# Designing a minibinder for PAI 1

This site poses a problem of mixed chemistry: aromatic and aliphatic side chains lie among acidic and basic ones, so a binder must cover oily surfaces without stranding charges. The target is protease synthase and sporulation negative regulatory protein PAI 1, from unclassified Bacteroidota, and the binder has 89 residues. Every structure and outcome here comes from computer prediction, with nothing measured in a laboratory.

Target sequence: MNPSGSLNFEGTESLTSMITIKEVGPAHFEMLAELGRKAFYEAFSEHNDPDDMQAYLDLAFNPETIKKQLEDPGVTYLVAYWKDLPVGYAKLKQSDVPEKLAGKSAIQLERIYALQEFVGKKVGKALMEACIRIAKSHNYDAMWLGVWQQNDRAISFYKKWGFTVIGTKQFIIGKDVNDDFVMSLDLNQKGSSQM

Starting binder: MSSRKSIFKNIFKAIKKLLKRIDEKMFKEIIQMLLFDGSSSKNEEEIMQKVFEKIKERNPHLSSSDIEEILKALRAFASFFDSPIMFAD

Folding the sequences together gives this model.
């Protein structure tokens, strides 16, 4: 079911094996929490203590936390389905705008994930297309993200979509300095809203 | 130590250290504030001040220096949680 009624991605899937993208609402909080936990576990469980990983997942992907996020008008979750099976998701969030985008209407692509079995099956492409369409439909000028500077695969993917590096961001864990690029996609400098 | 997985391990060590200094219920409440209030706020300093006061109220014996150290670890945790993007294709 399309919970918003304003966007319908079901019409973009016309092949029997193709991916369907849906914007999900608060009623889907348990499914989304489970999907998020599985995707995060697959990405980060190697070389981490299983009990520590479980404790983190219970905190970060707590169903009530996810439900509250789904109730927040500044947060949008999109879920990718493969033959009705949820296999990936993306999260768009209104957040503090990077300095280089000051004065622009900008939205953050905070998360984009696919389950490992579905990596390489165009799930990321479908999710990104939907994120861009939604951001444009809400009249955002830019979409931005942070990406670890050594994640060459992700950076390559974002560049194919037209994201460019606009800055850097550090975060420090103990004595470890960790560097992210801040990347931005210009959504609609020459276009108009769909009004 | 350049892998994103190693960074997560170090963040989690910091979390365990925090749990020894504040109770688990307070930790969860603070993380909720960081995940929700931080996402909707245009003033991170205001959010961090609310967290500081909450820790101080529930833990009157912690020094301001102890609380600042706790806030630094919580900020690192929140930054990691809000930053990870897993490439999907």
């Amino acid at each position: 079911m399309n919970p918003s009624g304003s966007l319908n991605f079901e019409g973009t899937e016309s092949l029997t094996s193709m991916i369907t993208i849906k914007e999900v609402g608060p009623a889907h909080f348990e499914m989304l929490a489970e999907l998020g936990r599985k995707a995060f576990y697959e990405a980060f469980s190697e070389h981490n203590d299983p009990d520590d990983m479980q404790a983190y997942l219970d905190l970060a992907f707590n169903p009530e936390t996810i439900k509250k996020q789904l109730e927040d008008p500044g947060v949008t979750y999109l879920v990718a389905y493969w033959k009705d099976l949820p296999v990936g998701y993306a999260k768009l969030k209104q957040s503090d705008v990077p300095e280089k985008l000051a004065g622009k209407s900008a939205i953050q692509l905070e998360r984009i994930y696919a389950l490992q079995e579905f990596v390489g099956k165009k799930v990321g492409k479908a999710l990104m297309e939907a994120c861009i369409r939604i951001a444009k439909s809400h009249n955002y000028d830019a979409m931005w993200l942070g990406v670890w500077q050594q994640n060459d695969r992700a950076i390559s993917f974002y560049k194919k979509w037209g994201f460019t590096v606009i800055g850097t961001k550090q975060f420090i864990i103990g004595k470890d300095v960790n560097d992210d690029f801040v990347m931005s996609l210009d959504l609609n400098q020459k276009g108009s809203s769909q009004m | 130590m350049s892998s994103r997985k190693s960074i997560f391990k170090n963040i989690f060590k910091a979390i365990k250290k925090l749990l020894k200094r504040i109770d688990e219920k307070m930790f969860k409440e603070i993380i909720q504030m960081l995940l929700f209030d931080g996402s909707s706020s245009k003033n991170e300093e205001e959010i961090m001040q609310k967290v500081f006061e909450k820790i101080k109220e529930r833990n009157p014996h912690l020094s301001s220096s102890d609380i600042e150290e706790i806030l630094k670890a919580l900020r690192a945790f929140a930054s990691f949680f809000d930053s990870p993007i897993m490439f999907a294709d």

Each candidate is made from the incumbent, the best design so far, and compared with it. Replaced residues belong to the binder, and the residues they touch belong to the target.

## Glutamine 32 to valine, phenylalanine 80 to aspartate, isoleucine 85 to lysine

Q: Gln32 hydrogen-bonds to Thr65, Phe80 rests on Phe40 and Phe44, and Ile85 grazes Ile112 and Tyr113. What do these replacements do?

A: Predicted binding is weaker, and the model cannot place the binder reliably. Putting charge against aromatic rings is a plausible cost, though no replacement is isolated.

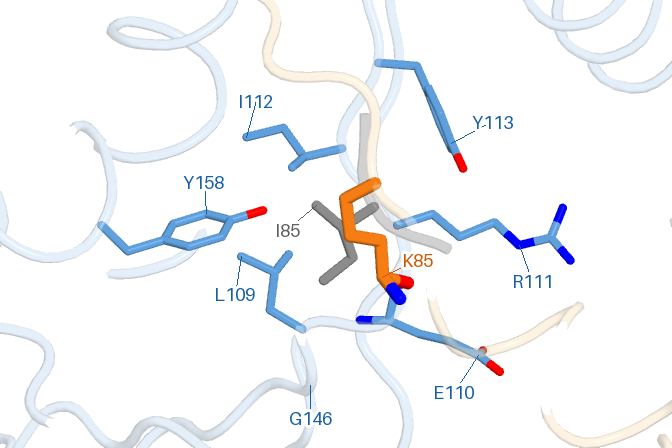
Isoleucine 85 to lysine near Ile112 and Tyr113, with the old side chain gray, the new orange and target residues blue. These views use one predicted model apiece and draw its polar contacts as dashes; only those that persist from model to model count as bonds in the text.

## Phenylalanine 77 to methionine, aspartate 89 to glutamate

Q: Phe77 lies against Tyr56, while Asp89 contacts Lys122 and hydrogen-bonds to its backbone. Does predicted affinity move?

A: Hardly, so the incumbent stays. Met77 finds no stable partner and Glu89 moves against Arg153; losses and gains may cancel.

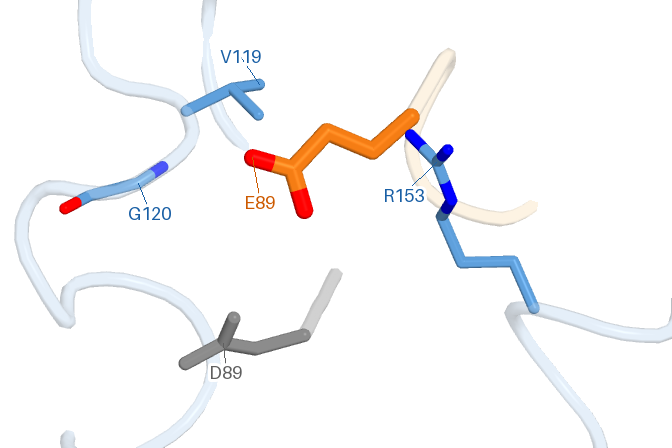
Aspartate 89 to glutamate, overlaid near Val119 and Arg153.

## Lysine 9 to leucine, phenylalanine 12 to tyrosine, phenylalanine 27 to methionine, serine 39 to valine

Q: Phe12 meets Asp52 and Tyr56, and Phe27 meets Leu59. Lys9 skims His47 and Asn48, and Ser39 skims Lys93. How does this candidate fare?

A: Predicted affinity falls. No dependable binding arrangement emerges, so contacts cannot identify the cause.

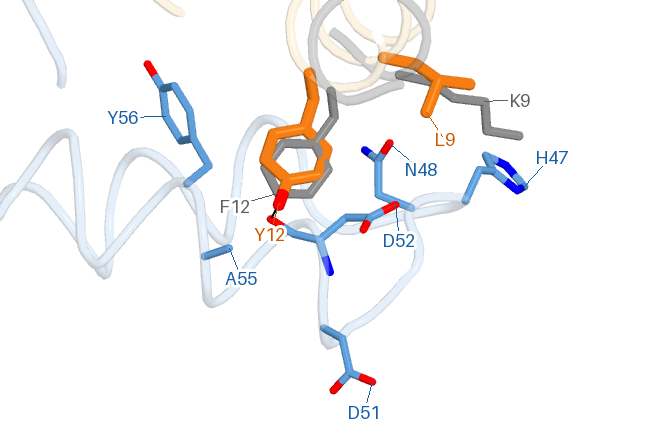
Phenylalanine 12 to tyrosine and lysine 9 to leucine near Asn48, Asp52 and Tyr56.

## Serine 41 to arginine, aspartate 82 to histidine

Q: Ser41 brushes Asp96, and Asp82 sits near the like-charged Glu110. What follows?

A: Predicted binding is essentially unchanged, and neither replacement is kept. Arg41 only grazes Ser95, and His82 grazes Gln108 and Glu110, suggesting that the repulsion costs little.

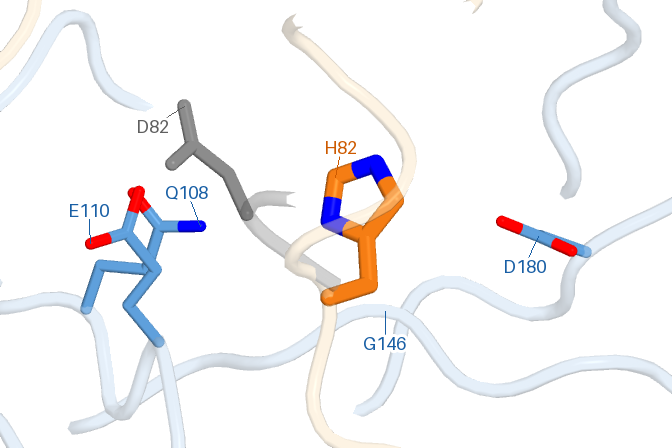
Aspartate 82 to histidine, overlaid near Gln108 and Glu110.

## Arginine 4 to proline, phenylalanine 12 to leucine

Q: In the first helix, Arg4 touches Phe44 and Trp148 and forms a salt bridge with Asp180. Phe12 touches Asp52 and Tyr56. What is the predicted effect?

A: It is positive, and both replacements carry forward. Pro4 gives up the salt bridge but keeps the aromatic partners and adds Asn151. Leu12 stays on Tyr56, which binder Ile15 and Phe27 now reach. Proline suits helix starts and leucine may let neighbours settle closer; either could matter.

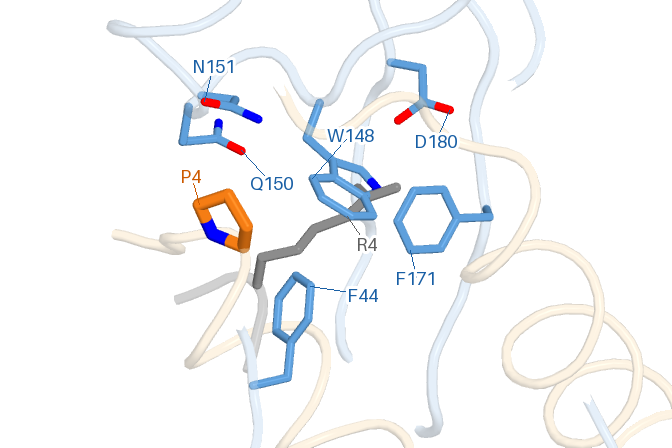
Arginine 4 to proline near Phe44, Trp148 and Asp180.

## Phenylalanine 36 to leucine, methionine 86 to tryptophan

Q: Phe36, in the second helix, covers Thr65 and Lys68. Met86, in the tail, now meets Ala154, Phe157 and Tyr158. Does predicted affinity change?

A: It rises, giving a new incumbent. Leu36 retains Lys68, and Trp86 lies against Tyr113 and Phe157. A broad ring probably suits those aromatic neighbours, though its contribution is not separated.

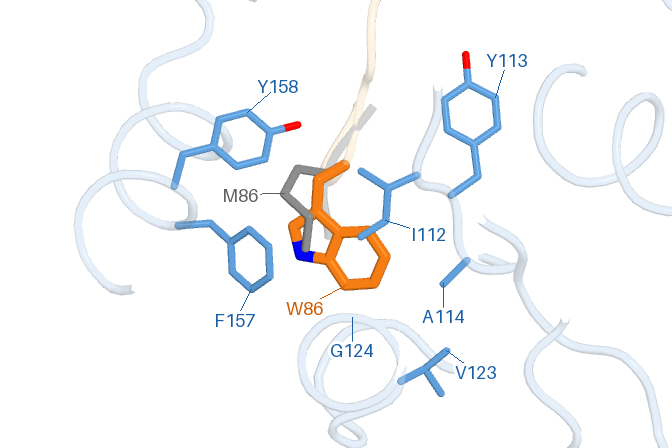
Methionine 86 to tryptophan near Tyr113 and Phe157.

## Phenylalanine 27 to tyrosine, phenylalanine 80 to leucine, aspartate 82 to serine, phenylalanine 87 to isoleucine

Q: Phe27 touches Tyr56 and Leu59; Phe80, Phe40 and Phe44; and Phe87, Val119 and Phe157. Asp82, still beside Glu110, now pairs with Arg111. What happens?

A: The predicted effect is negative. Tyr27 keeps only Leu59, Leu80 moves to Tyr56, Ser82 loses the salt bridge, and Ile87 meets Ile112, Ala154 and Phe157. Withdrawing from Phe40 and Phe44 is one possible cost.

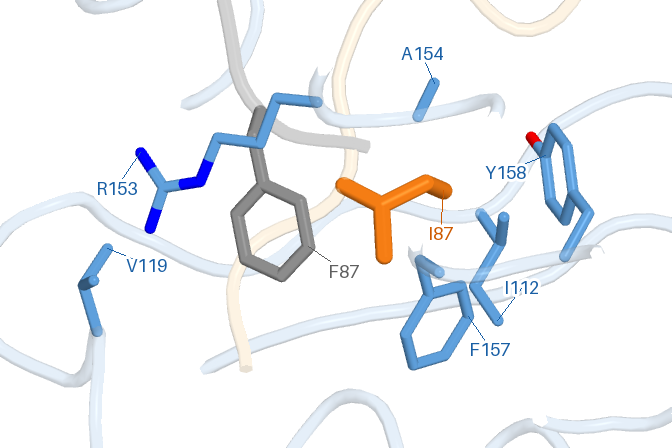
Phenylalanine 87 to isoleucine near Ile112, Ala154 and Phe157.

## Proline 4 to arginine, serine 39 to isoleucine, phenylalanine 87 to leucine

Q: Pro4 rests on Phe44 and Trp148, Ser39 skims Gln69 and Lys93, and Phe87 touches Val119 and Phe157. How does the candidate compare?

A: Its predicted binding is weaker. Arg4 recovers Asp180, Ile39 has no lasting contact, and Leu87 shifts to Ile112 and Ala154. Binder Ile15 and Phe27 leave Tyr56, so lost packing may outweigh the salt bridge.

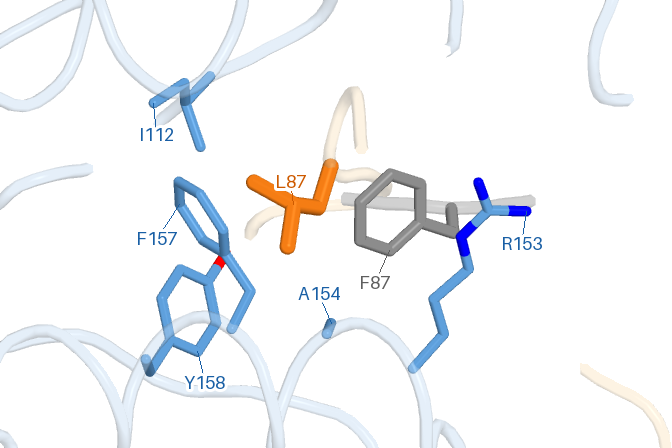
Phenylalanine 87 to leucine, overlaid near Ile112 and Ala154.

## Phenylalanine 81 to histidine, phenylalanine 87 to methionine, alanine 88 to glutamine, aspartate 89 to isoleucine

Q: Phe81, in the fourth helix, touches Phe40, Ala60 and Phe61, and its backbone bonds to Arg111. Phe87 meets Val119 and Phe157; Ala88 and Asp89 lack stable partners. What results?

A: Predicted affinity rises sharply, and all four carry forward. The binder shifts position, with His81 keeping its partners except Phe40. Met87 lies on Arg111 and bonds through its backbone to Asn151. Gln88 hydrogen-bonds to Tyr113, Gln116 and the Ala114 backbone, while Ile89 nestles among Ile112, Gly124, Ala154 and Phe157. Anchoring the loose end with both polar and oily contacts probably helps, but the credit is shared.

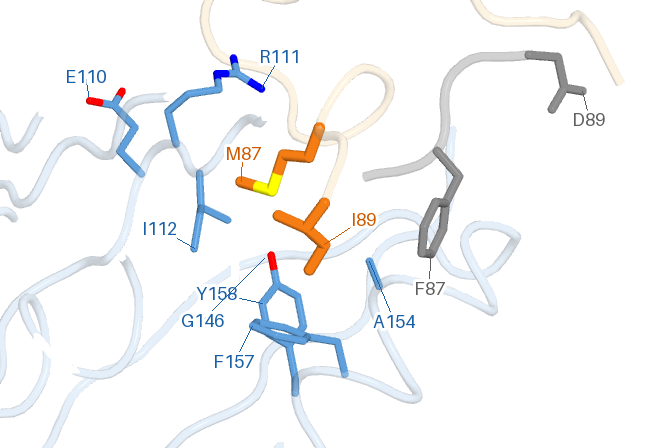
Aspartate 89 to isoleucine and phenylalanine 87 to methionine, overlaid near Arg111, Ile112 and Phe157.

## Isoleucine 15 to leucine, lysine 16 to arginine

Q: Ile15 now only brushes Tyr56 and Leu59. Lys16 lies against Asp52 in a salt bridge. Do these conservative replacements matter?

A: Yes, predicted affinity drops. Leu15 contacts Ala55, Tyr56 and Leu59, and Arg16 keeps the bridge without the packing. Binder Leu35 loses a backbone bond to Gln69, but the contacts offer no clear explanation.

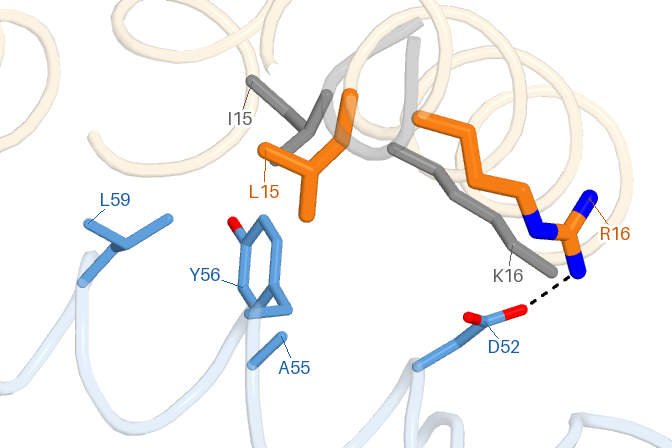
Isoleucine 15 to leucine and lysine 16 to arginine near Asp52, Tyr56 and Leu59.

## Isoleucine 31 to threonine, glutamine 32 to alanine, leucine 35 to tryptophan, phenylalanine 77 to tyrosine

Q: Ile31 touches Leu59, and Gln32 hydrogen-bonds to Thr65 and Lys68. Leu35 meets Ala60, Thr65 and Gln69, and Phe77 covers Tyr56 and Ala60. What is the outcome?

A: Predicted binding is much weaker. Tyr77 keeps its partners, but Thr31 and Ala32 disengage and Trp35 makes only glancing contact. The second helix appears to lose its hold.

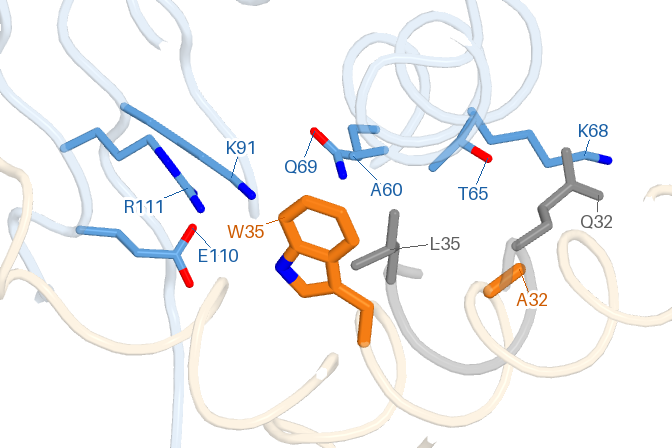
Leucine 35 to tryptophan and glutamine 32 to alanine near Ala60, Thr65 and Lys68.

## Serine 2 to lysine, lysine 28 to isoleucine, phenylalanine 77 to isoleucine, glutamine 88 to asparagine

Q: Ser2 hydrogen-bonds to Asp176, Lys28 grazes Leu59, and Phe77 covers Tyr56 and Ala60. Gln88 bonds to Tyr113, Ala114 and Gln116. How does this set fare?

A: The predicted effect is negative. Lys2 pairs with Asp176 and Ile28 reaches Leu59, but Ile77 loses contact. Asn88 gives up Val119 and the hydrogen bond to Tyr113, perhaps because it is shorter.

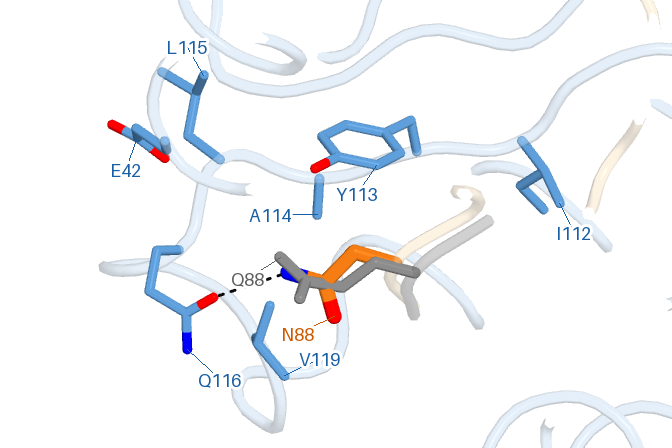
Glutamine 88 to asparagine near Tyr113, Ala114 and Gln116.

## Serine 2 to lysine, lysine 28 to isoleucine

Q: Ser2 bonds to Asp176 and Lys28 grazes Leu59, as before. What do these two replacements do alone?

A: Predicted affinity holds about level, and the incumbent remains. Lys2 rests against Asp176, and Ile28 against Leu59 and Asn62. This suggests that the previous loss arises at position 77, position 88 or both.

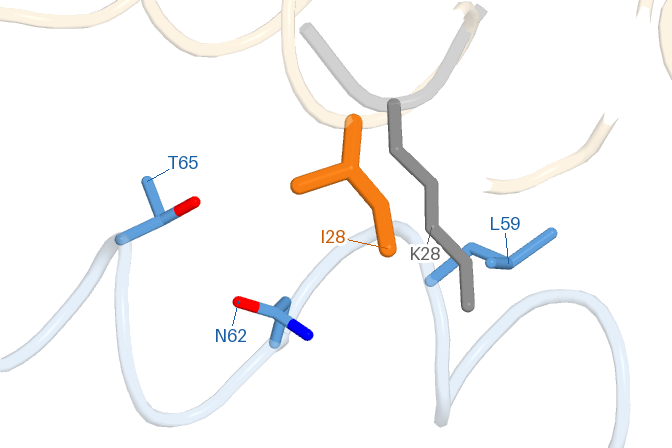
Lysine 28 to isoleucine near Leu59 and Asn62.

## Serine 2 to lysine, phenylalanine 27 to alanine, lysine 28 to isoleucine

Q: Ser2 bonds to Asp176, Lys28 grazes Leu59, and Phe27 presses on Leu59. What if all three change?

A: Predicted binding is stronger, and this becomes the incumbent. Lys2 forms a salt bridge with Asp176, while Ala27 and Ile28 only skim Leu59. Ala27 is the sole difference from the previous candidate, so it tips the balance in this setting. Removing bulk may ease the fit, although the contacts do not show how.

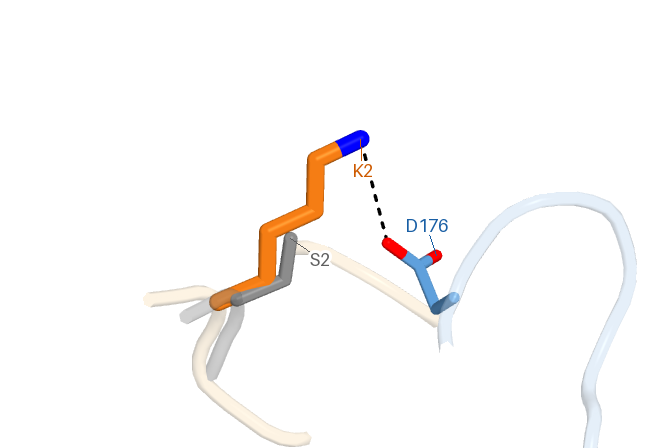
Serine 2 to lysine beside Asp176.

## Leucine 12 to tryptophan, alanine 27 to serine, leucine 36 to phenylalanine, histidine 81 to phenylalanine

Q: Leu12 meets Asn48, Asp52 and Tyr56, Ala27 skims Leu59, and Leu36 touches Lys68 and Gln69. His81 contacts Ala60 and Arg111. Where does predicted affinity go?

A: It falls steeply. Trp12 trades Asn48 for Ala55 and Leu59, Phe36 adds Thr65, Phe81 adds Phe61, and Ser27 still skims Leu59. Binder Lys9 loses its hydrogen bonds to His47 and Asn48, so the added bulk may displace the first helix.

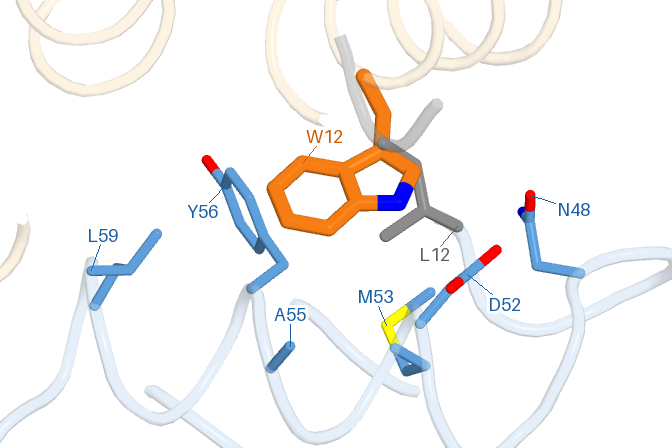
Leucine 12 to tryptophan near Asp52, Tyr56 and Leu59.

## Lysine 16 to arginine, serine 83 to methionine, tryptophan 86 to asparagine

Q: Lys16 pairs with Asp52, and Ser83 contacts Arg111 and Phe171. Trp86 now sits among Phe40, Phe44, Arg111 and Tyr113. What is the predicted effect?

A: It is negative. Arg16 keeps the salt bridge and Met83 adds Asn178. Asn86 hydrogen-bonds to Asn151 and Tyr158, which probably cannot make up for leaving the aromatic cluster.

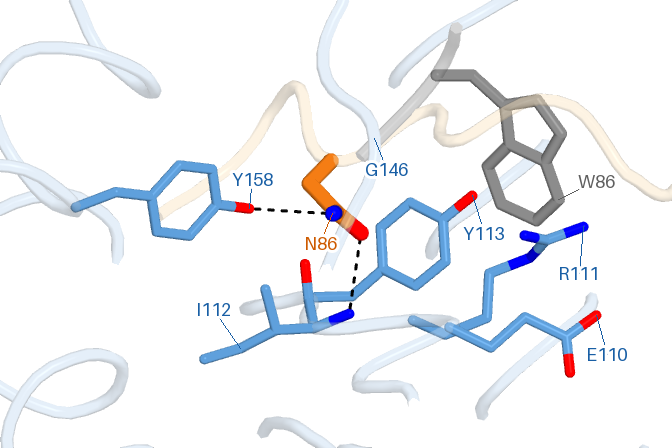
Tryptophan 86 to asparagine, overlaid near Arg111, Tyr113 and Tyr158.

## Proline 84 to valine, isoleucine 85 to glycine

Q: In the tail, Pro84 rests on Gly146, Val147 and Asp180, and Ile85 on Trp148. How does this pair of replacements fare?

A: Predicted binding weakens. Val84 merely brushes Phe171, and Gly85 brushes Arg111 and Tyr113. Lost packing and a floppier backbone are both plausible causes.

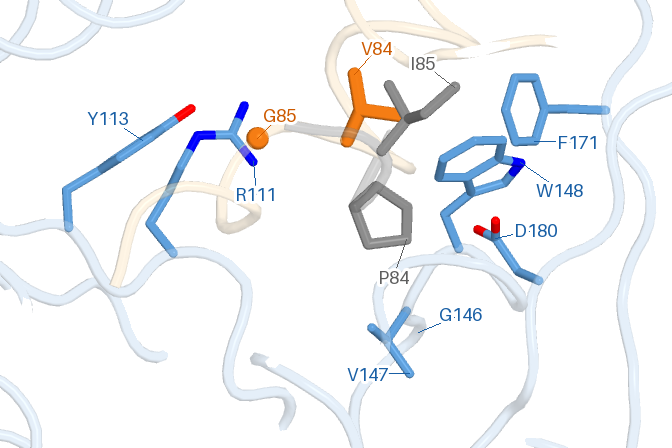
Proline 84 to valine and isoleucine 85 to glycine near Gly146, Val147 and Trp148.

## Isoleucine 7 to tyrosine, leucine 19 to phenylalanine, tryptophan 86 to leucine

Q: Ile7 touches Ile173 and Asp176, Leu19 touches Leu59, and Trp86 contacts Phe40, Phe44, Arg111 and Tyr113. What happens?

A: Predicted affinity falls a long way. Tyr7 meets Phe171, Ile173 and Asn178, and Phe19 adds Ala55, but Leu86 retains only Arg111. Binder Ser83 and Met87 lose backbone hydrogen bonds, hinting that the large ring helps seat the tail, though it is not changed alone.

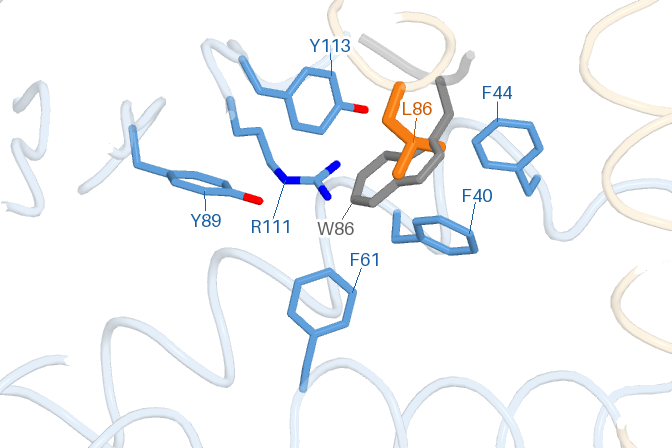
Tryptophan 86 to leucine near Phe40, Phe44 and Arg111.

## The resulting design

The best design is the candidate that introduces Lys2, Ala27 and Ile28 together. It also carries Pro4, Leu12, Leu36, His81, Trp86, Met87, Gln88 and Ile89. Its predicted binding is much stronger than the starting binder's, and its interface is modelled with confidence.

Final sequence: MKSPKSIFKNILKAIKKLLKRIDEKMAIEIIQMLLLDGSSSKNEEEIMQKVFEKIKERNPHLSSSDIEEILKALRAFASFHDSPIWMQI

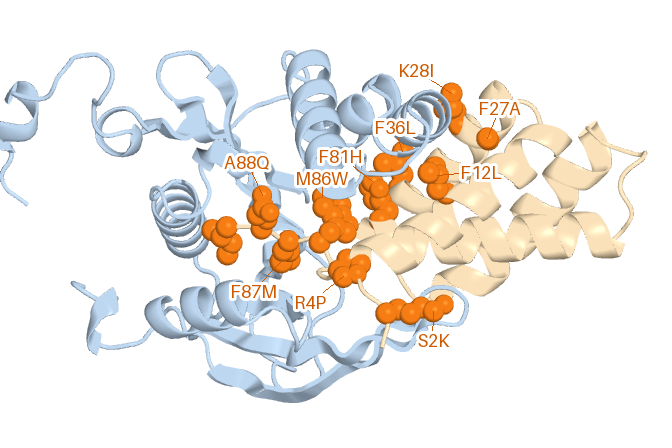
The final complex, with the target pale blue, the binder pale orange and side chains that differ from the start as orange spheres.

## What this target wants

The predictions favor aromatic side chains at binder positions 8, 80 and 86, against the target's Phe40 and Phe44. In the tail, they favor Pro84 and Ile85 along the strand bearing Trp148, a long polar side chain at 88 to reach Tyr113 and Gln116, and an aliphatic one at 89 beside Ile112 and Phe157.

On the binder's helices, the favored pattern is proline at 4, leucine at 12 and 36, and a small residue at 27. Ile31, Leu35 and Phe77 cover the target surface from Tyr56 to Thr65, and Gln32 supplies a hydrogen bond. Binder lysines 2, 5 and 16 pair with the target's Asp176, Glu46 and Asp52.

The predictions argue against charge at binder position 80, large rings at 12 and 35, and shrinking residues 85, 86 or 88. These cautions come from grouped replacements, so each remains an inference.